# Fitting a minibinder to a Rieske domain

An exposed beta strand poses a double chemical problem: its backbone needs hydrogen-bond partners, while its mixed polar and oily side chains need a complementary cover. Here the strand belongs to a bacterial Rieske domain-containing protein, and a 73-residue minibinder meets it with a strand and a helix.

Target: MGVSYIPVCRLGEIAAGELKPIEIGDRQLLLVQVDGGYAAFARECPHEAADLATGVVEGSRVRCANHGYCFDLTTGECQLPKGGPPLTTLPVEVRGEEICIKLEW

Starting binder: QLNLNDALRIRLEDGNLVFEPGRPGQASARRLEREAREFVRELRRRRGREADRDARMILLIARFYARYYAARQ

Predicted starting complex, target first:
Amino acid sequence: MGVSYIPVCRLGEIAAGELKPIEIGDRQLLLVQVDGGYAAFARECPHEAADLATGVVEGSRVRCANHGYCFDLTTGECQLPKGGPPLTTLPVEVRGEEICIKLEW
Amino acid sequence: QLNLNDALRIRLEDGNLVFEPGRPGQASARRLEREAREFVRELRRRRGREADRDARMILLIARFYARYYAARQ
């Protein structure tokens, strides 16, 4: 197995509230600033495949624009409605001046 | 411990390959994909088909790193 720390942008290149699209291979992801750091997650909402790039980041949560599903970006748990389908998240690490997404294969 | 190029570090951790950003110079970033192909060619010579998965990942990751660094020119 292998692990890679994929650099996707530098510190200071992402604004508060920005949902930055990231494409790695066939994966479509979003990178956002949250309280205490950054979060990376699947761009497709797990409920009905809405585009989360049209949603809103609120602290450490993202709210889908379609039906208002709200996800915790540190755990991936659907918080509204409770028990809804989870959002796939990926670990994010800052290495030097690079914001990196950790990928395993 | 394997090192591909100053722009992309590869190390072995508990039997797993770990890819992380290095300290790129302009020249090393521009050569990254070529050097990755050379590295993969040698890996396949040593390990045969057992290297196929790692080889594919090395090439994909090197392409991503090269494009990332090029965008920051």
């Amino acid at each position: 197995m292998g692990v890679s720390y994929i650099p996707v942008c530098r510190l200071g290149e992402i604004a508060a509230g920005e949902l930055k699209p990231i494409e790695i291979g066939d994966r479509q992801l979003l990178l956002v600033q949250v309280d205490g750091g950054y979060a990376a997650f699947a761009r497709e909402c797990p409920h009905e495949a809405a585009d989360l790039a049209t949603g809103v980041v609120e602290g450490s949560r993202v709210r889908c624009a379609n039906h208002g599903y709200c996800f915790d970006l540190t755990t991936g748990e659907c918080q509204l409605p409770k028990g809804g389908p989870p959002l796939t998240t990926l670990p994010v690490e800052v290495r030097g001046e690079e914001i990196c997404i950790k990928l395993e294969w | 411990q394997l090192n591909l190029n100053d722009a992309l570090r590869i190390r072995l951790e508990d039997g797993n390959l770990v890819f992380e950003p290095g300290r790129p110079g302009q020249a090393s970033a521009r050569r990254l994909e070529r050097e990755a192909r050379e590295f993969v060619r040698e890996l396949r010579r040593r390990r045969g088909r057992e290297a196929d998965r790692d080889a594919r990942m090395i090439l994909l990751i090197a392409r991503f790193y090269a494009r990332y660094y090029a965008a920051r020119q």

All structures and binding effects here are inferred by computation, not observed. Each candidate alters the incumbent, the best design so far, and its changes carry forward only if it takes that place.

## The helix face

Problem: Binder Phe64 rests on target Ile6, Pro7 and Ile24. What does F64S do?

Solution: Predicted affinity increases, making this the incumbent. Ser64 keeps only Ile6, but binder Asp54, Leu60 and Arg67 gain contacts with target Trp105, Gly25 and Glu23, respectively. Removing the ring may let the helix settle better.

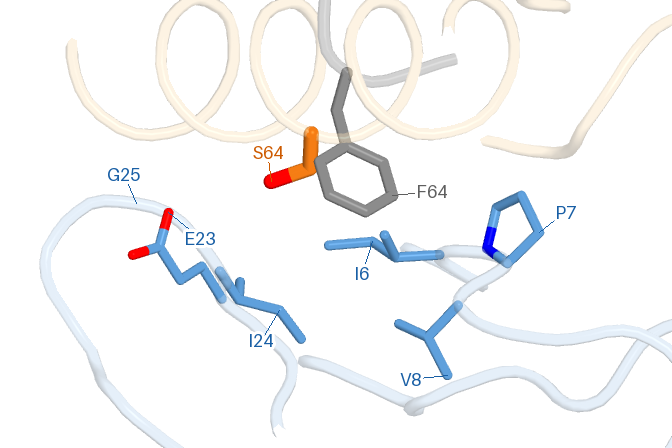
F64S, with the old side chain gray, the new orange, and target residues including Ile6, Pro7 and Ile24 blue. Here and below, any dashes link polar atoms that lie close in one sampled model; the description keeps to bonds found in a majority of the models.

Problem: Binder Ile61 lies against target Ser4 and Trp105. How does I61K fare?

Solution: The predicted loss is large, with no reliable bound arrangement. Burying lysine's charge here is probably costly.

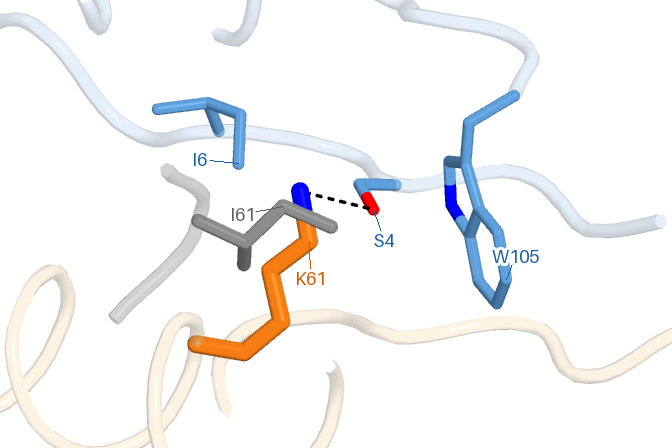
I61K beside target Ser4, Ile6 and Trp105.

Problem: Binder Tyr68 covers target Pro7, Val8, Cys9 and Glu98, hydrogen-bonding to the last. What follows from Y68H?

Solution: The modelled interface deteriorates. His68 bonds to Glu98 and the Pro7 backbone but loses packing against Cys9 and Glu98, suggesting that coverage matters more than another hydrogen bond.

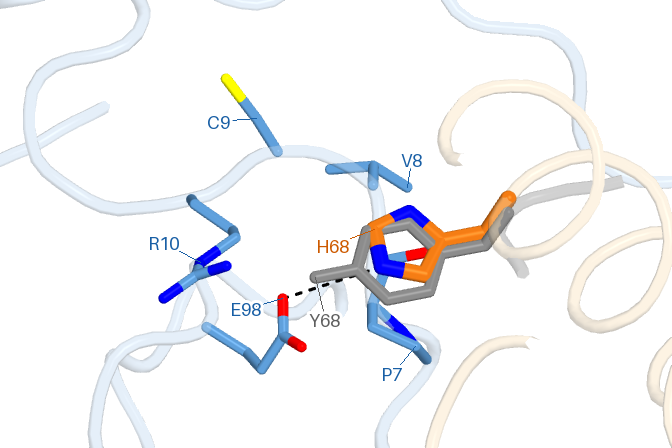
Y68H beside target Pro7, Cys9 and Glu98.

Problem: Binder Arg53 touches target Trp105, and Ser64 touches target Ile6. What about R53E/S64H?

Solution: The pair is predicted to be tolerated. Both contacts persist, and His64 bonds to the target's Pro7 backbone. Binder Phe19 loses its backbone bond to target Tyr5, perhaps offsetting that addition.

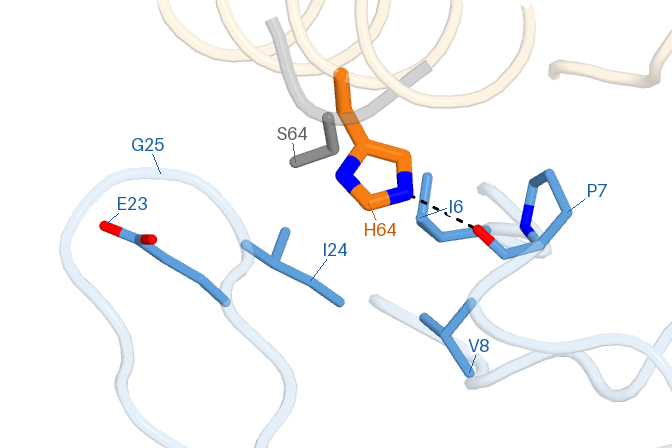
S64H beside target Ile6 and Pro7.

Problem: Binder Met57 meets target Trp105, Tyr65 meets target Ile6, Pro7 and the Tyr5 backbone, and Tyr68 spans target Pro7 to Cys9 and Glu98. What does M57R/Y65S/Y68A do?

Solution: Predicted affinity decreases sharply, and the binder cannot be placed confidently. Removing two rings while adding a charge may undermine packing, though no single change can be blamed.

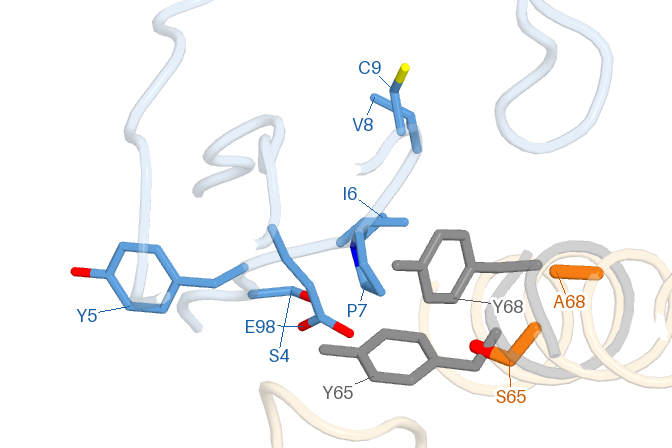
Y65S and Y68A, laid onto the earlier pose, near target Tyr5, Pro7 and Glu98.

Problem: Binder Glu20 forms a salt bridge with target Arg95, Tyr65 contacts target Tyr5 to Pro7, and Ala71 has no steady partner. How does E20I/Y65S/A71I compare?

Solution: Predicted affinity holds about level. Ile20 and Ser65 only graze the target, and Ile71 remains unengaged. Binder Tyr69 reaches target Pro7, possibly substituting for Tyr65.

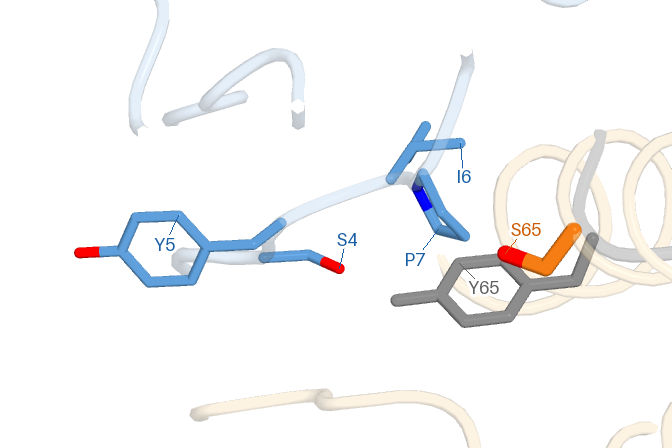
Y65S beside target Tyr5, Ile6 and Pro7.

## Around the target's terminal tryptophan

Problem: Binder Asp54 hydrogen-bonds to target Trp105, Met57 leans on that ring, and Leu60 touches target Gly25. What comes of D54L/M57V/L60A?

Solution: The modelled interface is about as good as before. Leu54 and Val57 both contact Trp105, while the Gly25 contact and binder Arg67's salt bridge disappear. Oily packing may compensate for the lost bonds.

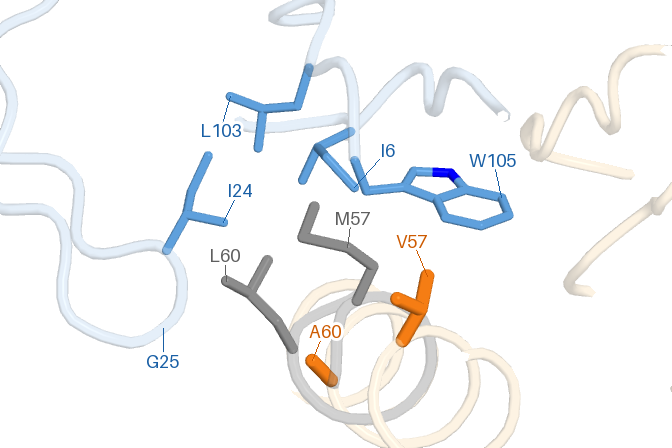
M57V and L60A near target Gly25 and Trp105.

Problem: Binder Arg53 lies against target Trp105. Does R53I matter?

Solution: It is predicted to be neutral. Ile53 scarcely reaches the ring, so this contact seems dispensable.

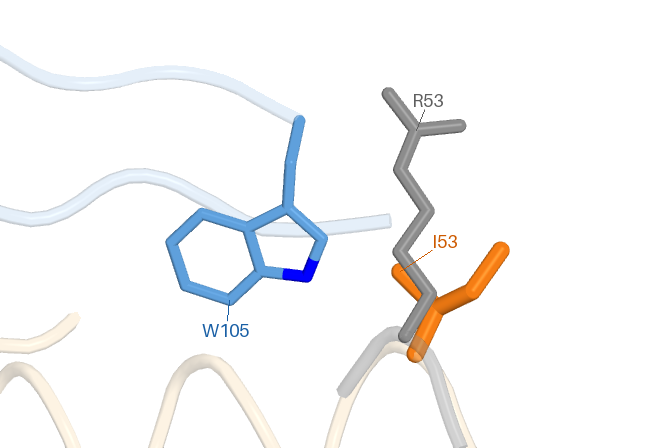
R53I beside target Trp105.

## The paired strands and their flanks

Problem: Binder Asn16 touches target Met1. Binder Phe19 makes backbone bonds to target Val3 and Tyr5 and presses against Ser4 and Trp105. What does N16K/F19V bring?

Solution: It brings a predicted gain and becomes the incumbent. Lys16 still touches Met1, while Val19's backbone bonds to Val3 and Ser4. Binder Asp54 and Ile61 gain contacts with target Met1 and Ile6, respectively, although Glu20's salt bridge is lost. A smaller, strand-favoring valine may ease the fit, but neither change is tested alone.

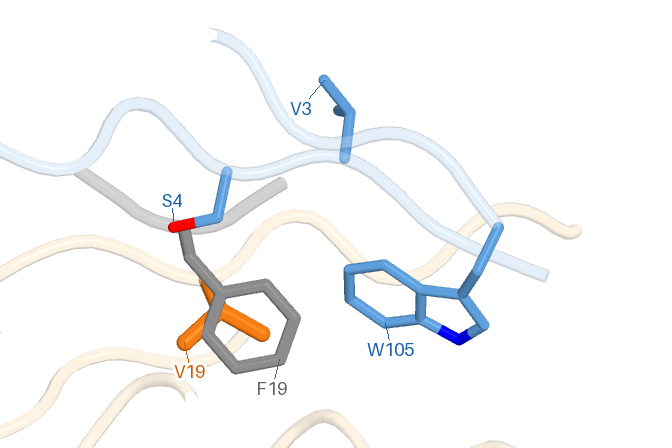
F19V beside target Val3, Ser4 and Trp105.

Problem: Binder Tyr65 now contacts target Ser4, Ile6 and Pro7, while Tyr68 still covers target Pro7 to Cys9 and Glu98. How does Y65R/Y68N fare?

Solution: The pair is predicted to be damaging. Arg65 keeps only Pro7, and Asn68 keeps Val8 while shifting toward target Ile22 and Glu23. Lost aromatic coverage at position 68 is a plausible cause, as with Y68H.

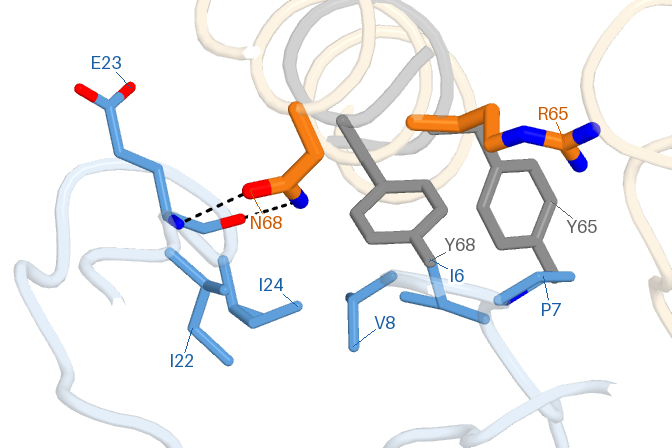
Y65R and Y68N, with the old binder laid onto the new pose, near target Pro7, Val8 and Glu23.

Problem: Binder Arg72 pairs with target Glu13 but also touches the positively charged target Arg10. What is the effect of R72S?

Solution: There is no clear predicted gain or loss. Ser72 has no steady contact, so losing both attraction and repulsion may leave the balance unchanged.

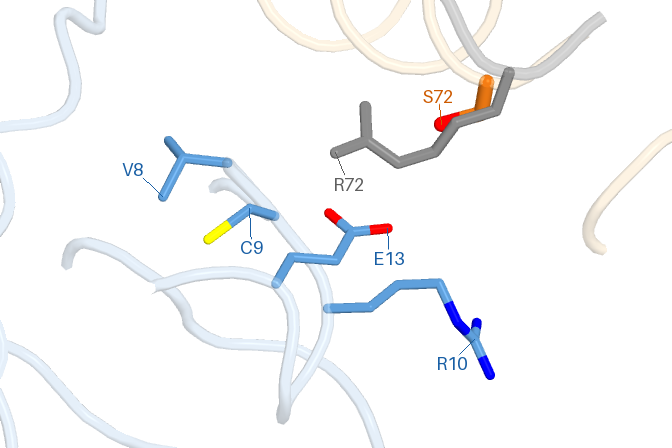
R72S near target Arg10 and Glu13.

Problem: Binder Gly15, in a loop, only brushes target Met1. What happens with G15M?

Solution: Predicted affinity stays much the same. Met15 also just skims that residue, probably lying too far out to contribute.

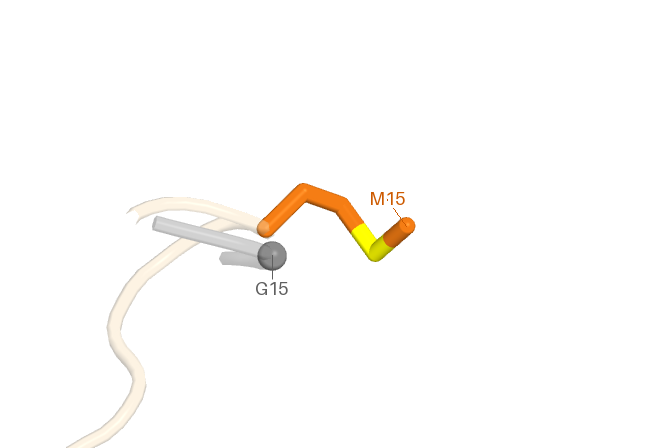
G15M, with no target residue close enough to draw.

## Where helix and strand meet the target

Problem: Binder Glu33, on the first helix, has no steady target contact. Binder Leu60 touches target Gly25, and Ile61 meets target Ser4, Ile6 and Trp105. What does E33R/L60I/I61H do?

Solution: The modelled interface improves, and all three changes carry forward. Arg33 stays unengaged and Ile60 hardly reaches Gly25. His61 keeps isoleucine's partners, adds target Leu103 and hydrogen-bonds to Ser4. Unlike lysine, histidine readily offers polarity without charge, a plausible explanation that this combined candidate cannot isolate.

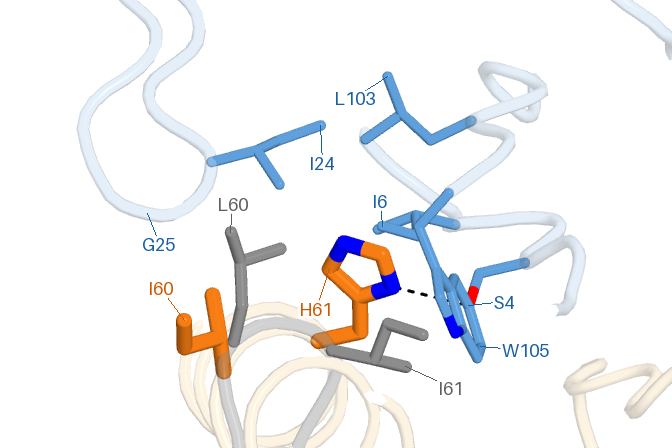
L60I and I61H near target Ser4, Gly25, Leu103 and Trp105.

Problem: Binder Tyr65 bonds to the target's Tyr5 backbone and rests on its Ile6 and Pro7. How does Y65M compare?

Solution: The change is predicted to be advantageous and joins the incumbent. Met65 touches only Ile6, while binder Tyr69 gains packing against target Glu98. A flexible, oily chain may help its neighbors settle.

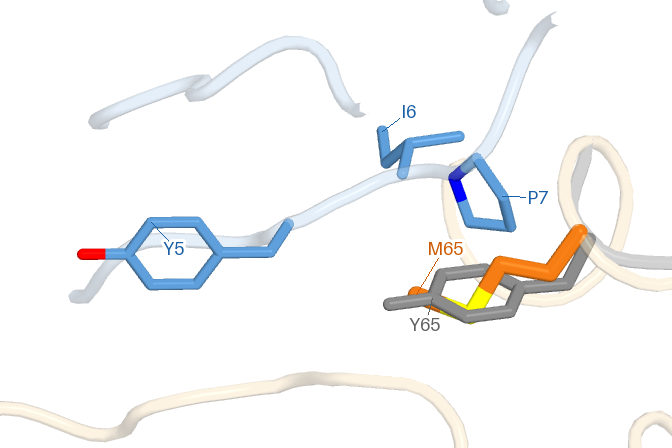
Y65M beside target Tyr5, Ile6 and Pro7.

Problem: Binder Val19 makes backbone bonds to target Val3 and Tyr5 and touches Ser4. What follows from V19W?

Solution: A large predicted loss follows. Trp19 keeps the same contacts, so they do not explain it. Strain from the bulky ring is possible, consistent with the earlier result for N16K/F19V.

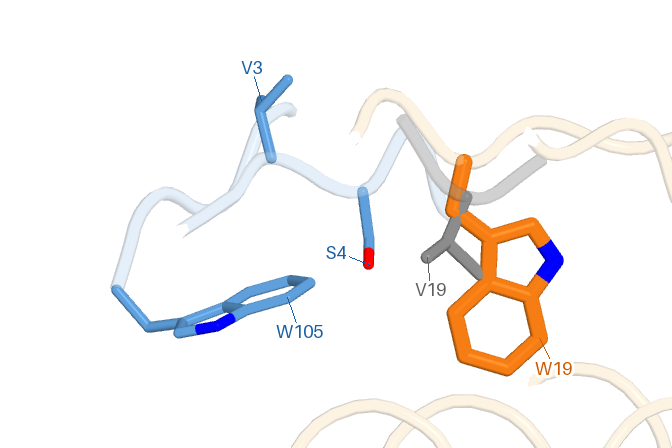
V19W beside target Val3, Ser4 and Trp105.

Problem: Binder Arg53 still touches target Trp105. What does R53E do alone?

Solution: The charge reversal is predicted to be tolerated, without a clear gain. Glu53 only grazes Trp105, again suggesting an undemanding position.

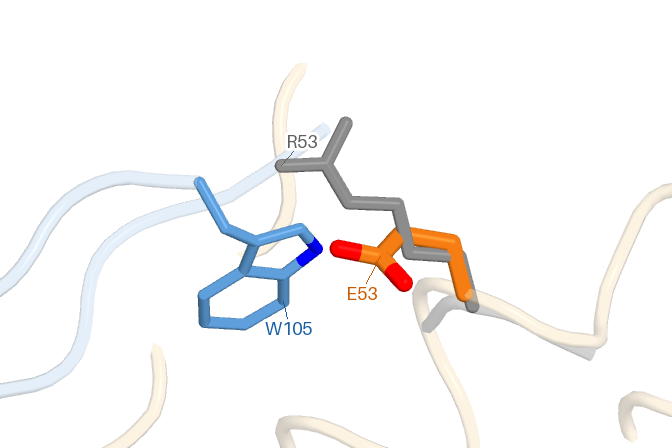
R53E beside target Trp105.

Problem: Binder Met57 also rests on target Trp105. What about M57V alone?

Solution: Predicted affinity is essentially unchanged, and the incumbent stays. Val57 keeps the contact as neighboring interactions rearrange, so a shorter oily chain appears sufficient.

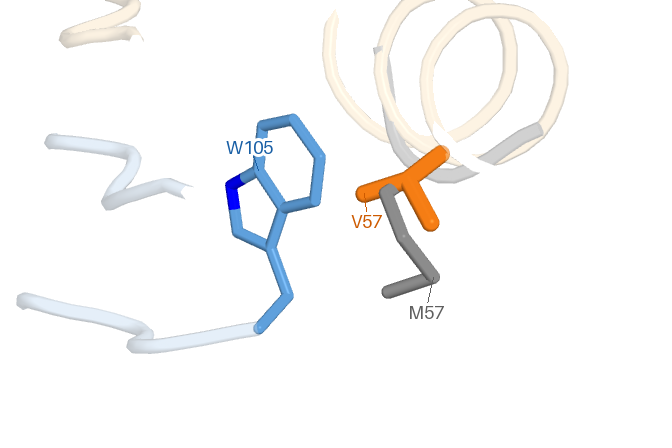
M57V beside target Trp105.

## The whole interface

The best design combines N16K/F19V/E33R/L60I/I61H/F64S/Y65M. Its interface is confidently modelled and predicted to be far better than the starting one.

Final binder: QLNLNDALRIRLEDGKLVVEPGRPGQASARRLRREAREFVRELRRRRGREADRDARMILIHARSMARYYAARQ

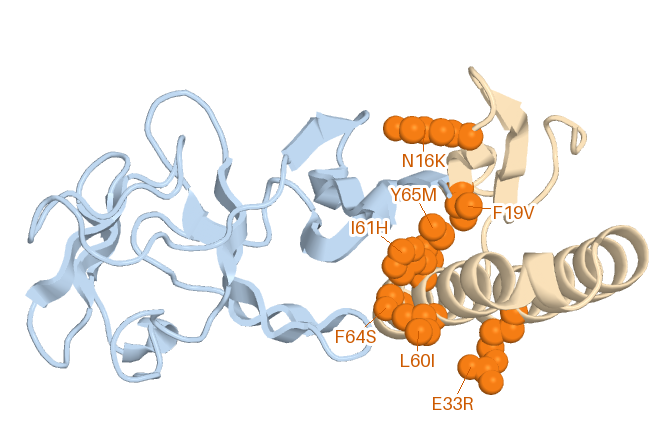
The final complex, with the target pale blue, the binder pale orange and side chains that differ from the start as orange spheres.

The predictions favor a binder strand whose positions 17 and 19 pair with the backbone of target Met1, Val3 and Tyr5, with compact valine at 19. Along the helix, they favor histidine at 61 between target Ser4 and Trp105, serine over phenylalanine at 64, methionine at 65 against target Ile6, and tyrosine at 68 across target Pro7 to Cys9 and Glu98, supported by binder Tyr69. Either methionine or valine at 57 can cover target Trp105, while binder positions 15, 53 and 72 appear permissive. The predictions argue against tryptophan at 19, lysine at 61 and smaller replacements for Tyr68.